Swaps in a minibinder against a Desulfovibrio recombinase

The target was a tyrosine-type recombinase/integrase from Desulfovibrio.

Target sequence: MDARSDSQFSVYGGFAVRGCRPLSIAESAAMFRAYAGRYRLRNQALHMLCVTTGLRVSEALSLRVADVVKKGRVVRRVKIARASTKRALAGRTIDLAAPARVAIARQVQWLLENGHLGRQQFLFLSQMGGRAITRAEAWNIFNQAARAAGLDEDQCTLGTHFWRKTYAEQVHRHFIAMLRRGALIHPMLETSRALGHKSMDSTEMYLSFNRECQQSALRHMETIHGYGMV

Starting minibinder: MDKKLVKKLLKIIKKYAKKGDYDKGYKKLKKELIKNGYSEENADKIAKYLMYTVKLKAKVFPDDFLSERQFGEVKETIEILLERLKK

Folding the sequences together gives this model.
């Protein structure tokens, strides 16, 4: 690699490839504002949930009202059981950042106001009812919002994992900043844990494991995605 | 900061990440660090930390871990570790 690779590295928006690049904060905010129509609140809740948790879209789409509302309030932690049965992600619990909880509350209220009263209703209910929107429908929704927000489709082709990559990049940068400030952590390990990957390696036990990192990542998500609180 | 060492370590990491040979990458990093005055103990810690970083990046960013962006973050990690751990 020559020296000119460093200058291209600093200009990420110009080198988006098929579904690989994370979104910037400004791009995520622009997309959030671009959702419109009858299902705006549903689509905003899905957007905010995915970007602040790194959930796979399929995991998010599996959620029912009962999973996210208890005792009349949106939960602070949600269990992800059904999307993770075959790998290290089985049975994990995810903390919900404030903007995700707000967006979910608005979607739940919309469901109630529109006659969808059952707790077993899918949170991201399709216009047909009785099922969640599909991954393909979610893909179309996100790409339509990206286009409406003025993101170049050719440079911002959103892949199926773009939320997870966006989340991972944002928490990793936060953990690197913590490391730079003197924290005794392994940023990539903490990022992997934030994504719900189980430890399978004794080397991970040698490196620092810090629940405070996960709480710090949650607060960071609340800060950088605060645009969802309005 | 020793910019030549950072560049050399990054070159080793890139080579063995592309091959998927993390054990050999670790051994080469450790030898290079010892050659540059790091104690056996600190060279071992730095080499393990760095190759494990790349191994985890392959798991977390399977389509992207060999990109210049991801190696830019590895370079930053090298710089932090070399400043923090005594020779």
């Amino acid at each position: 690699m020559d020296a000119r690779s460093d200058s291209q590295f600093s200009v990420y928006g110009g080198f988006a490839v098929r579904g690989c690049r994370p979104l910037s904060i400004a791009e995520s905010a622009a997309m959030f504002r671009a959702y419109a129509g009858r299902y705006r609140l549903r689509n905003q809740a899905l957007h905010m949930l995915c970007v602040t948790t790194g959930l796979r879209v399929s995991e998010a789409l599996s959620l029912r009202v009962a999973d996210v509302v208890k005792k009349g309030r949106v939960v602070r932690r949600v269990k992800i059981a059904r999307a993770s049965t075959k790998r290290a992600l089985a049975g994990r619990t995810i903390d919900l950042a404030a903007p995700a909880r707000v967006a979910i509350a608005r979607q739940v209220q919309w469901l109630l106001e529109n006659g969808h009263l059952g707790r077993q209703q899918f949170l991201f209910l399709s216009q047909m009812g009785g099922r969640a929107i599909t991954r393909a429908e979610a893909w179309n929704i996100f790409n339509q919002a990206a286009r409406a927000a003025g993101l170049d489709e050719d440079q911002c082709t959103l892949g199926t994992h773009f939320w997870r990559k966006t989340y991972a990049e944002q928490v990793h940068r936060h953990f690197i900043a913590m490391l730079r400030r003197g924290a005794l952590i392994h940023p990539m390990l903490e990022t992997s844990r934030a994504l719900g990957h189980k430890s399978m390696d004794s080397t991970e036990m040698y490196l620092s494991f810090n629940r405070e990192c996960q709480q710090s990542a949650l607060r960071h998500m609340e800060t950088i995605h605060g645009y969802g609180m309005v | 900061m020793d910019k030549k060492l950072v560049k050399k370590l990054l070159k080793i990491i890139k080579k063995y990440a592309k091959k998927g040979d993390y054990d050999k990458g670790y051994k080469k990093l450790k030898k290079e660090l010892i050659k540059n005055g790091y104690s056996e103990e600190n060279a071992d810690k730095i080499a393990k930390y760095l190759m494990y970083t790349v191994k985890l990046k392959a798991k977390v960013f399977p389509d992207d871990f060999l990109s210049e962006r991801q190696f830019g973050e590895v370079k930053e990690t090298i710089e932090i570790l070399l400043e923090r751990l005594k020779k």

Every structure and outcome here came from prediction, and nothing was measured.

The first design combined D63W+E68F+E76D in the binder and ranked far worse than the start. Loop residue D63 had formed a salt bridge with the target's K165, and E76, in helix 4, had paired with the target's R173 and R180. Binder E68 had no steady partner. The variant could not be placed reliably, so its contacts were unknown. Removing one acid and shortening another may have disrupted the pairing at both sites.

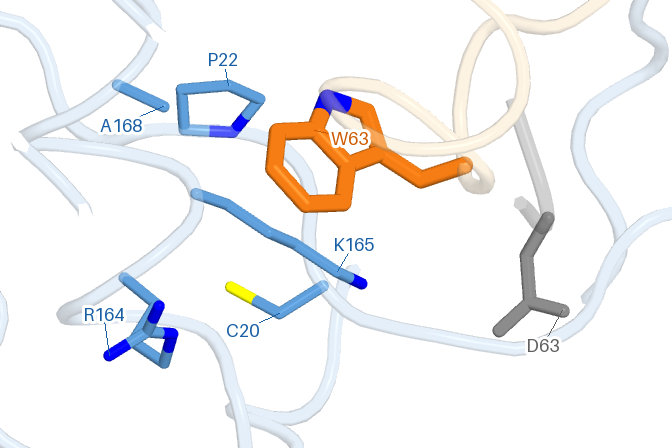
D63W near target K165 and A168, with the old side chain gray, the new one orange and target residues blue. These views use one predicted model apiece and draw its polar contacts as dashes; the description keeps to bonds found in a majority of the models.

K55R+E76F+I80Y was predicted to impair binding severely. In the starting binder, K55 only grazed target D201, while I80 rested against target L179 and R180, a turn along from E76. The new binding position was uncertain. Neighbouring aromatic rings might have crowded this patch, and phenylalanine could not form glutamate's salt bridges, but the swaps' effects could not be separated.

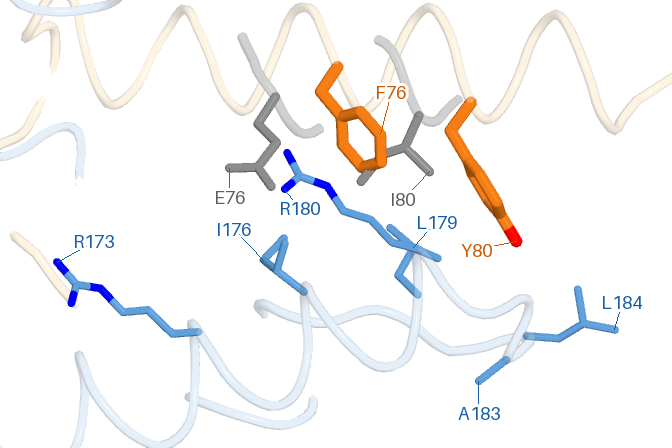
I80Y and E76F near target R173, I176, L179 and R180.

E76N+I80H ranked worse than the start. It put polar, largely uncharged side chains where the binder had offered an acid to the target's arginines and a hydrophobic surface to its L179. No dependable arrangement emerged, so the loss of those matches was only a plausible explanation.

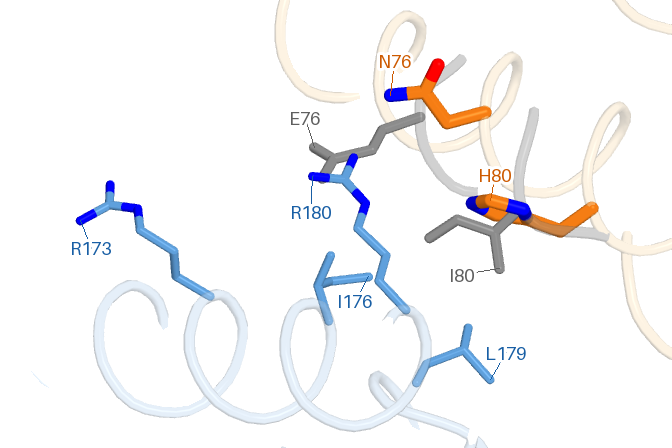
I80H and E76N beside target R173, I176, L179 and R180.

With E76Q alone, predicted affinity was lower than for the start. Glutamate had made salt bridges to target R173 and R180 and lain against I176 and R180; glutamine made just a hydrogen bond to R180. Binder F61 also lost contact with target K165. Since glutamine is nearly the same size as glutamate, this suggested that the negative charge itself mattered.

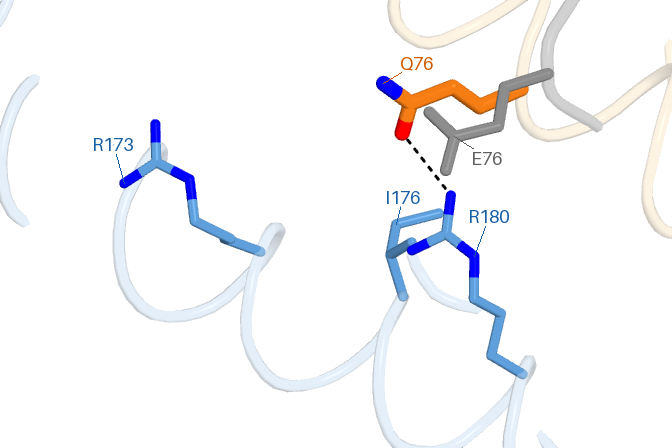
E76Q with target R173, I176 and R180.

L56Y, also made on the start, had a strongly negative predicted effect. This leucine in the binder's helix 3 had nestled against target M188 and L189. The tyrosine variant gave no trustworthy placement, perhaps because a larger, rigid ring with a polar tip was a poor fit for that hydrophobic spot.

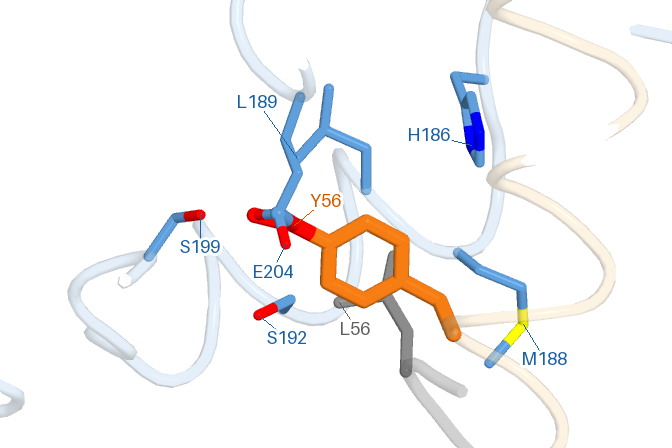
L56Y among target H186, M188, L189 and S192.

Y52Q ranked better than the start and became the best design so far. The tyrosine, in helix 3, had touched target H186, E204 and L207 and hydrogen-bonded to E204. Glutamine instead lay against target M205, which binder Y49 now reached too. A slimmer side chain may have let this edge settle more comfortably, though the contacts alone did not clearly explain the gain.

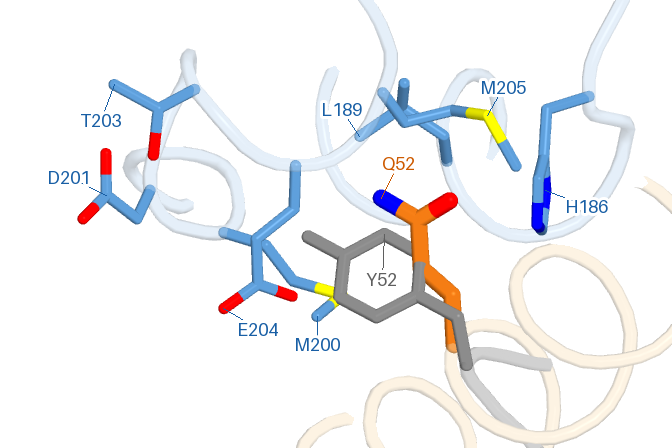
Y52Q near target H186, E204 and M205.

Adding E76K to the Y52Q design lowered predicted affinity sharply. Here the glutamate had leaned on target I176 and R180 and formed a salt bridge with the latter. The lysine variant could not be positioned with confidence. Repulsion from the target's arginines was a likely cause, consistent with the milder penalty for neutral glutamine earlier.

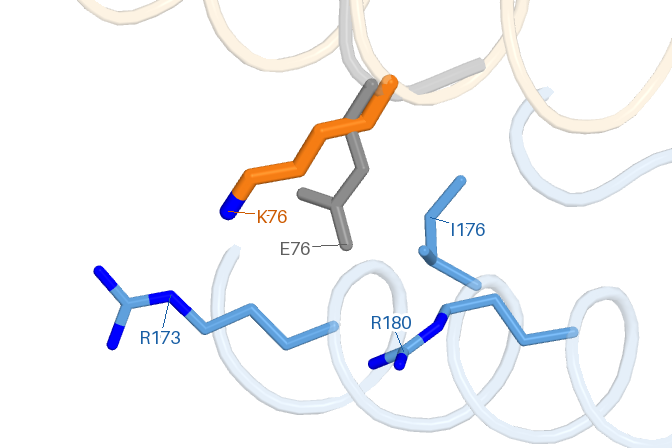
E76K beside target R173, I176 and R180.

Y49F+K57T was predicted to improve binding over the Y52Q design, and both helix 3 swaps were carried forward. Without its hydroxyl, binder residue 49 lost a hydrogen bond to the backbone of target I185, but its ring lay against I185, H186, P187 and L207, and its backbone bond to H186 survived. Binder T57 touched target M188, as the lysine had. The binder also shifted, bringing its V60 and F61 to target T191 and F61 to target H172, while V60 left target L195 and I80 left target R180. Neither swap could be credited alone.

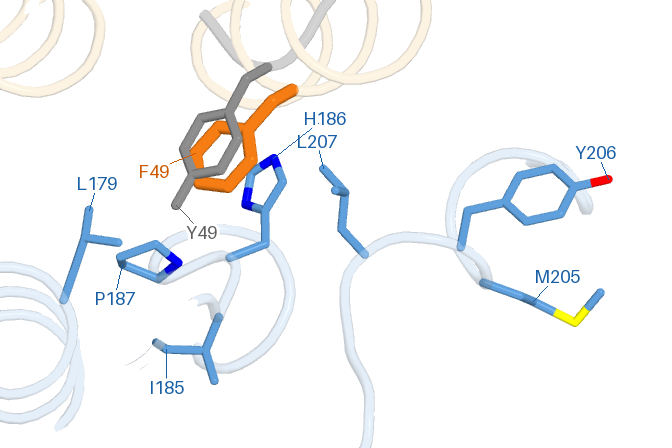
Y49F among target I185, H186, P187 and L207.

F71M left the ranking essentially unchanged and was not kept. Neither side chain at this helix 4 position had a steady partner on the target, which probably explained the indifference. Elsewhere, binder I80 regained target R180 and binder V60 lost target T191.

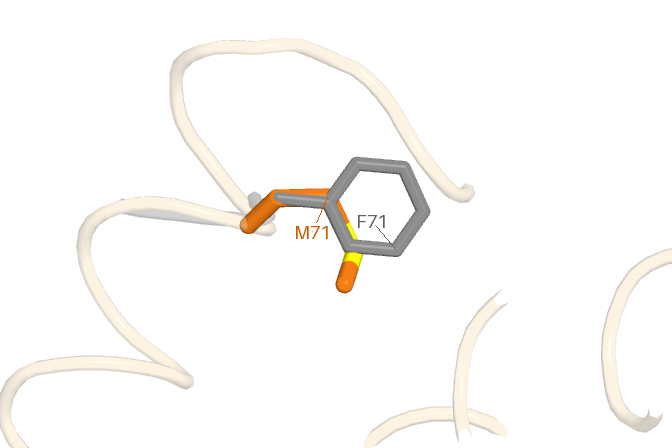
F71M, with no target residue close enough to be drawn.

F49N+E73L ranked about level with the best design so far and was not adopted. Binder N49 kept the backbone hydrogen bond to target H186 but gave up the ring's packing. In helix 4, L73 lost glutamate's hydrogen bond to target H172, stayed against H172 and I176, and added R173. As the binder moved, its Q52 replaced its T53 in bonding to target H186, and its V60 and F61 traded target T191 and H172 for L195 and K165. The gains and losses may have cancelled.

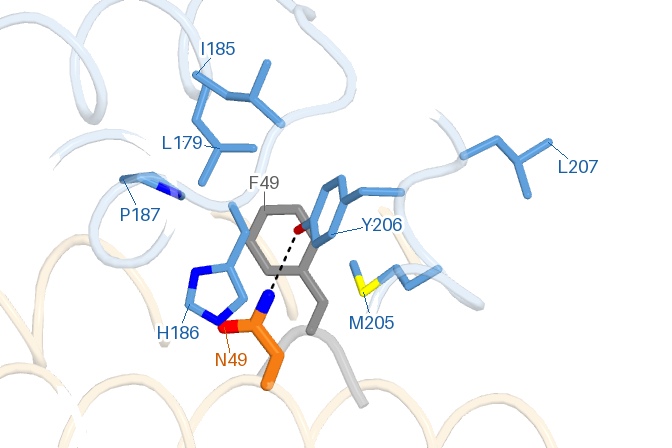
F49N near target I185, H186, P187 and L207.

The predicted effect of E76R+I80T was strongly negative. Binder E76 had been paired with target R180, and binder I80 had rested on target L179. The variant's position was too uncertain to read contacts from. Arginine facing arginine would be expected to repel, echoing E76K, and the smaller, more polar threonine may have added to the cost.

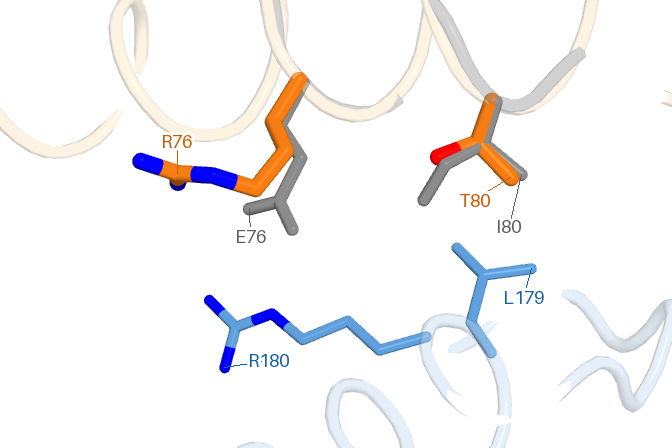
I80T and E76R near target L179 and R180, with the variant laid onto the earlier design's pose.

Q52Y, which restored the starting tyrosine, made no appreciable difference to predicted affinity, so glutamine stayed. In this background the glutamine touched target H186 and E204, whereas tyrosine touched target T203, and binder I80 regained target R180. Glutamine's earlier advantage apparently depended on the neighbouring residues or on how the binder sat.

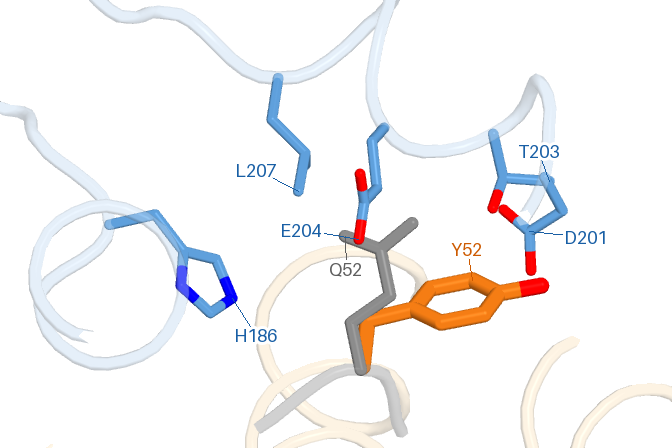
Q52Y with target H186, T203 and E204.

F49N+T57K+E73L ranked better and became the best design so far. The restored binder K57 kept the contact with target M188 and also reached target H172, lying against it and forming a hydrogen bond. Binder N49 touched only target H186, while L73 lay along target H172, R173 and I176. The binder shifted much as with F49N+E73L: its Q52 bonded to target H186 in place of T53, and its V60 and F61 reached target L195 and K165. Contacts with target H197 and, through V60, T191 were lost.

Since F49N+E73L had been neutral, the comparison isolated T57K as the helpful difference in this setting. Plausibly the long lysine supplied the hydrogen bond to target H172 that binder E73 had once made. That would also fit the lysine being dispensable while E73 was present.

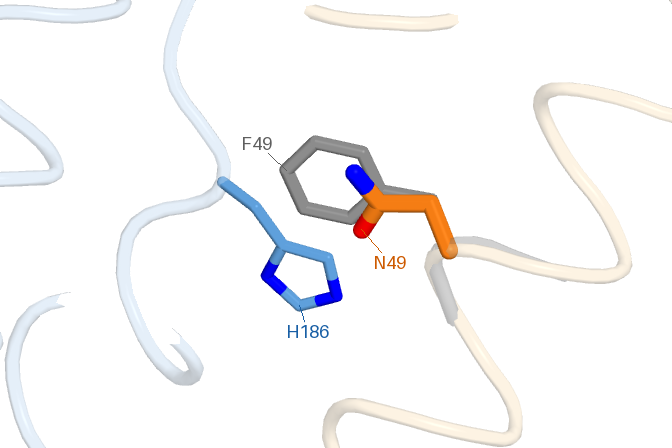
F49N beside target H186, with the old binder laid onto the new pose.

S67F had a neutral predicted effect on that design and was left out. The serine, in a binder loop, had only brushed target F15, and phenylalanine found no lasting contact. Simply putting an aromatic ring near another did not produce a stable pairing.

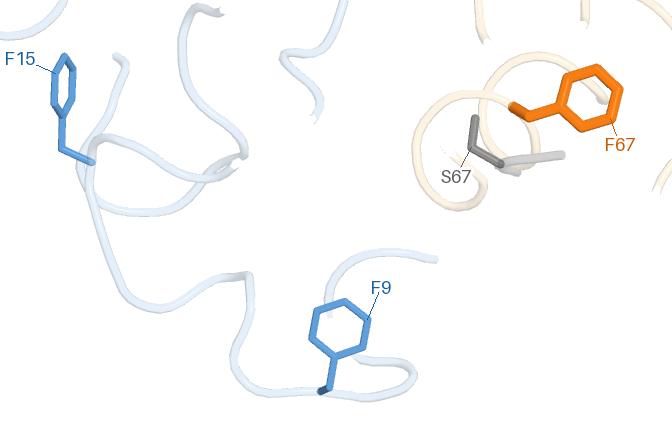
S67F near target F9 and F15.

Q52N+T77S+L81A ranked far worse than the best design so far. All three swaps made binder side chains smaller. N52 merely skimmed target H186, where glutamine had formed a hydrogen bond. In helix 4, T77 had lightly touched target I176 and L179, and L81 had grazed L179; afterwards only a faint contact with I176 remained. The binder moved, and its N49 also lost target H186. Lost reach may have loosened both helices, though no single swap could be blamed.

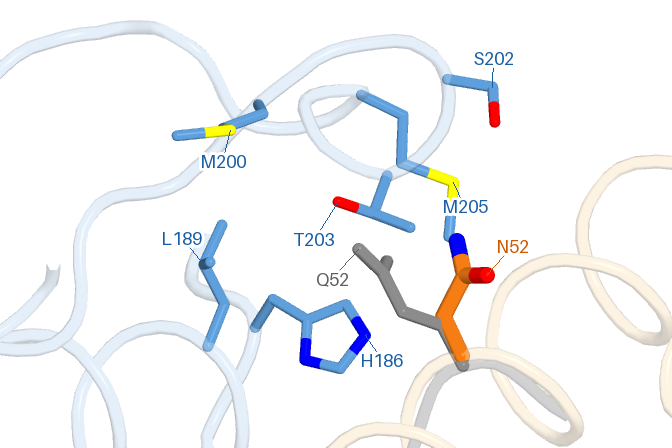
Q52N near target H186, L189 and M205.

Predicted affinity was much lower with T53L+R69W. Binder residue 53 touched target M188 either way. In helix 4, W69 stayed against target P22 and E169 and added K165, but lost arginine's salt bridge to E169. It also removed a positive charge from beside target R21 and R173. The shifted binder gained some contacts, including a salt bridge from its E76 to target R173, yet its K57 let go of target H172 and its V60 left target L195. Extra bulk at either position may have pushed it out of a better fit.

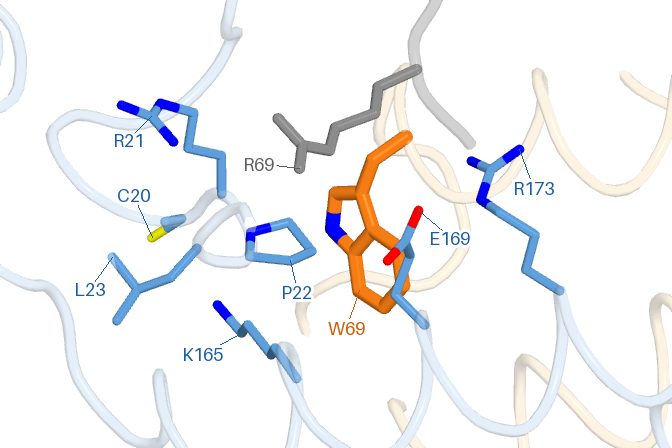
R69W among target R21, P22, K165, E169 and R173.

K18L+L56Y+S67F was predicted to impair binding greatly relative to the best design so far. Binder position 18, in helix 1, had no steady target contact before or after, and F67 found none. Y56 still met target M188 and L189 but traded S192 for H186. The binder shifted, breaking the hydrogen bonds from its Q52 to target H186 and from its K57 to target H172. L56Y was the likeliest cause, since alone it had ranked far worse while S67F had been neutral, although K18L was never tried separately.

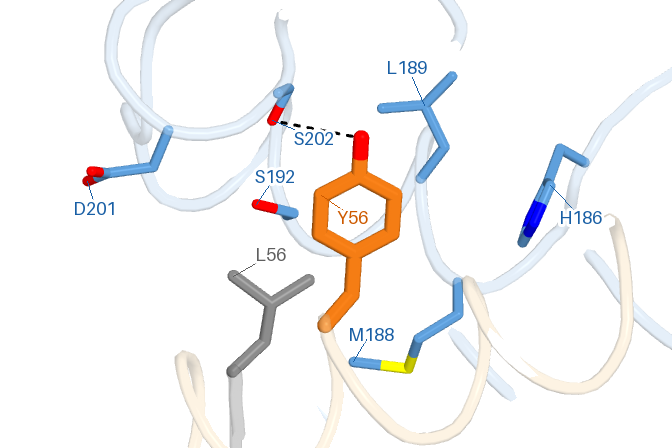
L56Y beside target H186, M188, L189 and S192.

The best design overall was the one produced by F49N+T57K+E73L. It differed from the start by Y49N+Y52Q+E73L, with position 57 back at lysine. It ranked far better than the start, and its interface was predicted with confidence.

Final sequence: MDKKLVKKLLKIIKKYAKKGDYDKGYKKLKKELIKNGYSEENADKIAKNLMQTVKLKAKVFPDDFLSERQFGLVKETIEILLERLKK

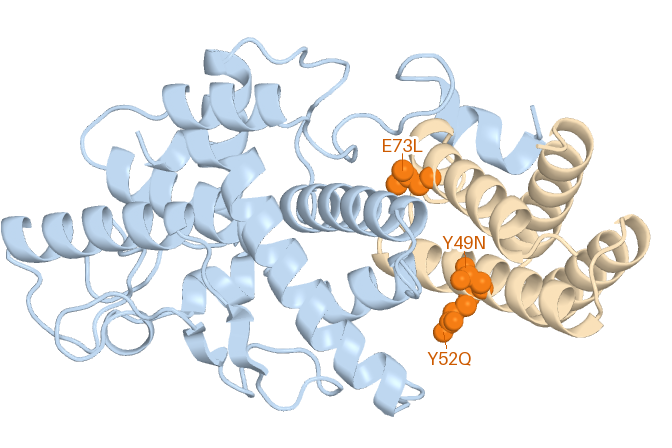
The final complex, with the target pale blue, the binder pale orange and side chains that differ from the start as orange spheres.

Overall, the predictions favored a binder that covered the target's hydrophobic M188, L189 and L195 with modestly sized helix 3 side chains: T53, L56 and V60. Beside these, binder N49 and Q52 met target H186, though aromatic residues were tolerated at both positions in other backgrounds. A long hydrogen-bond donor at binder position 57 together with leucine at 73 suited target H172.

In the binder's loop, the favored design laid F61 against target K165, A168 and E169, and paired the acids D63 and D64 with K165. From helix 4, R69 and Q70 made polar contacts with target E169, hydrophobic I80 covered target L179 and R180, and R84 bonded to the target backbone at L179 and A183. The clearest preference was for glutamate at binder position 76, opposite target R180, since every design that replaced it ranked worse.

The predictions argued against neutralizing or reversing that charge and against tyrosine at binder position 56. On the less specific evidence of combined swaps, they also disfavored adding bulk at 53 and 69 together, or trimming 52, 77 and 81 together. Hydrophobic swaps at binder positions 67 and 71, which made no steady contact with the target, brought no predicted benefit.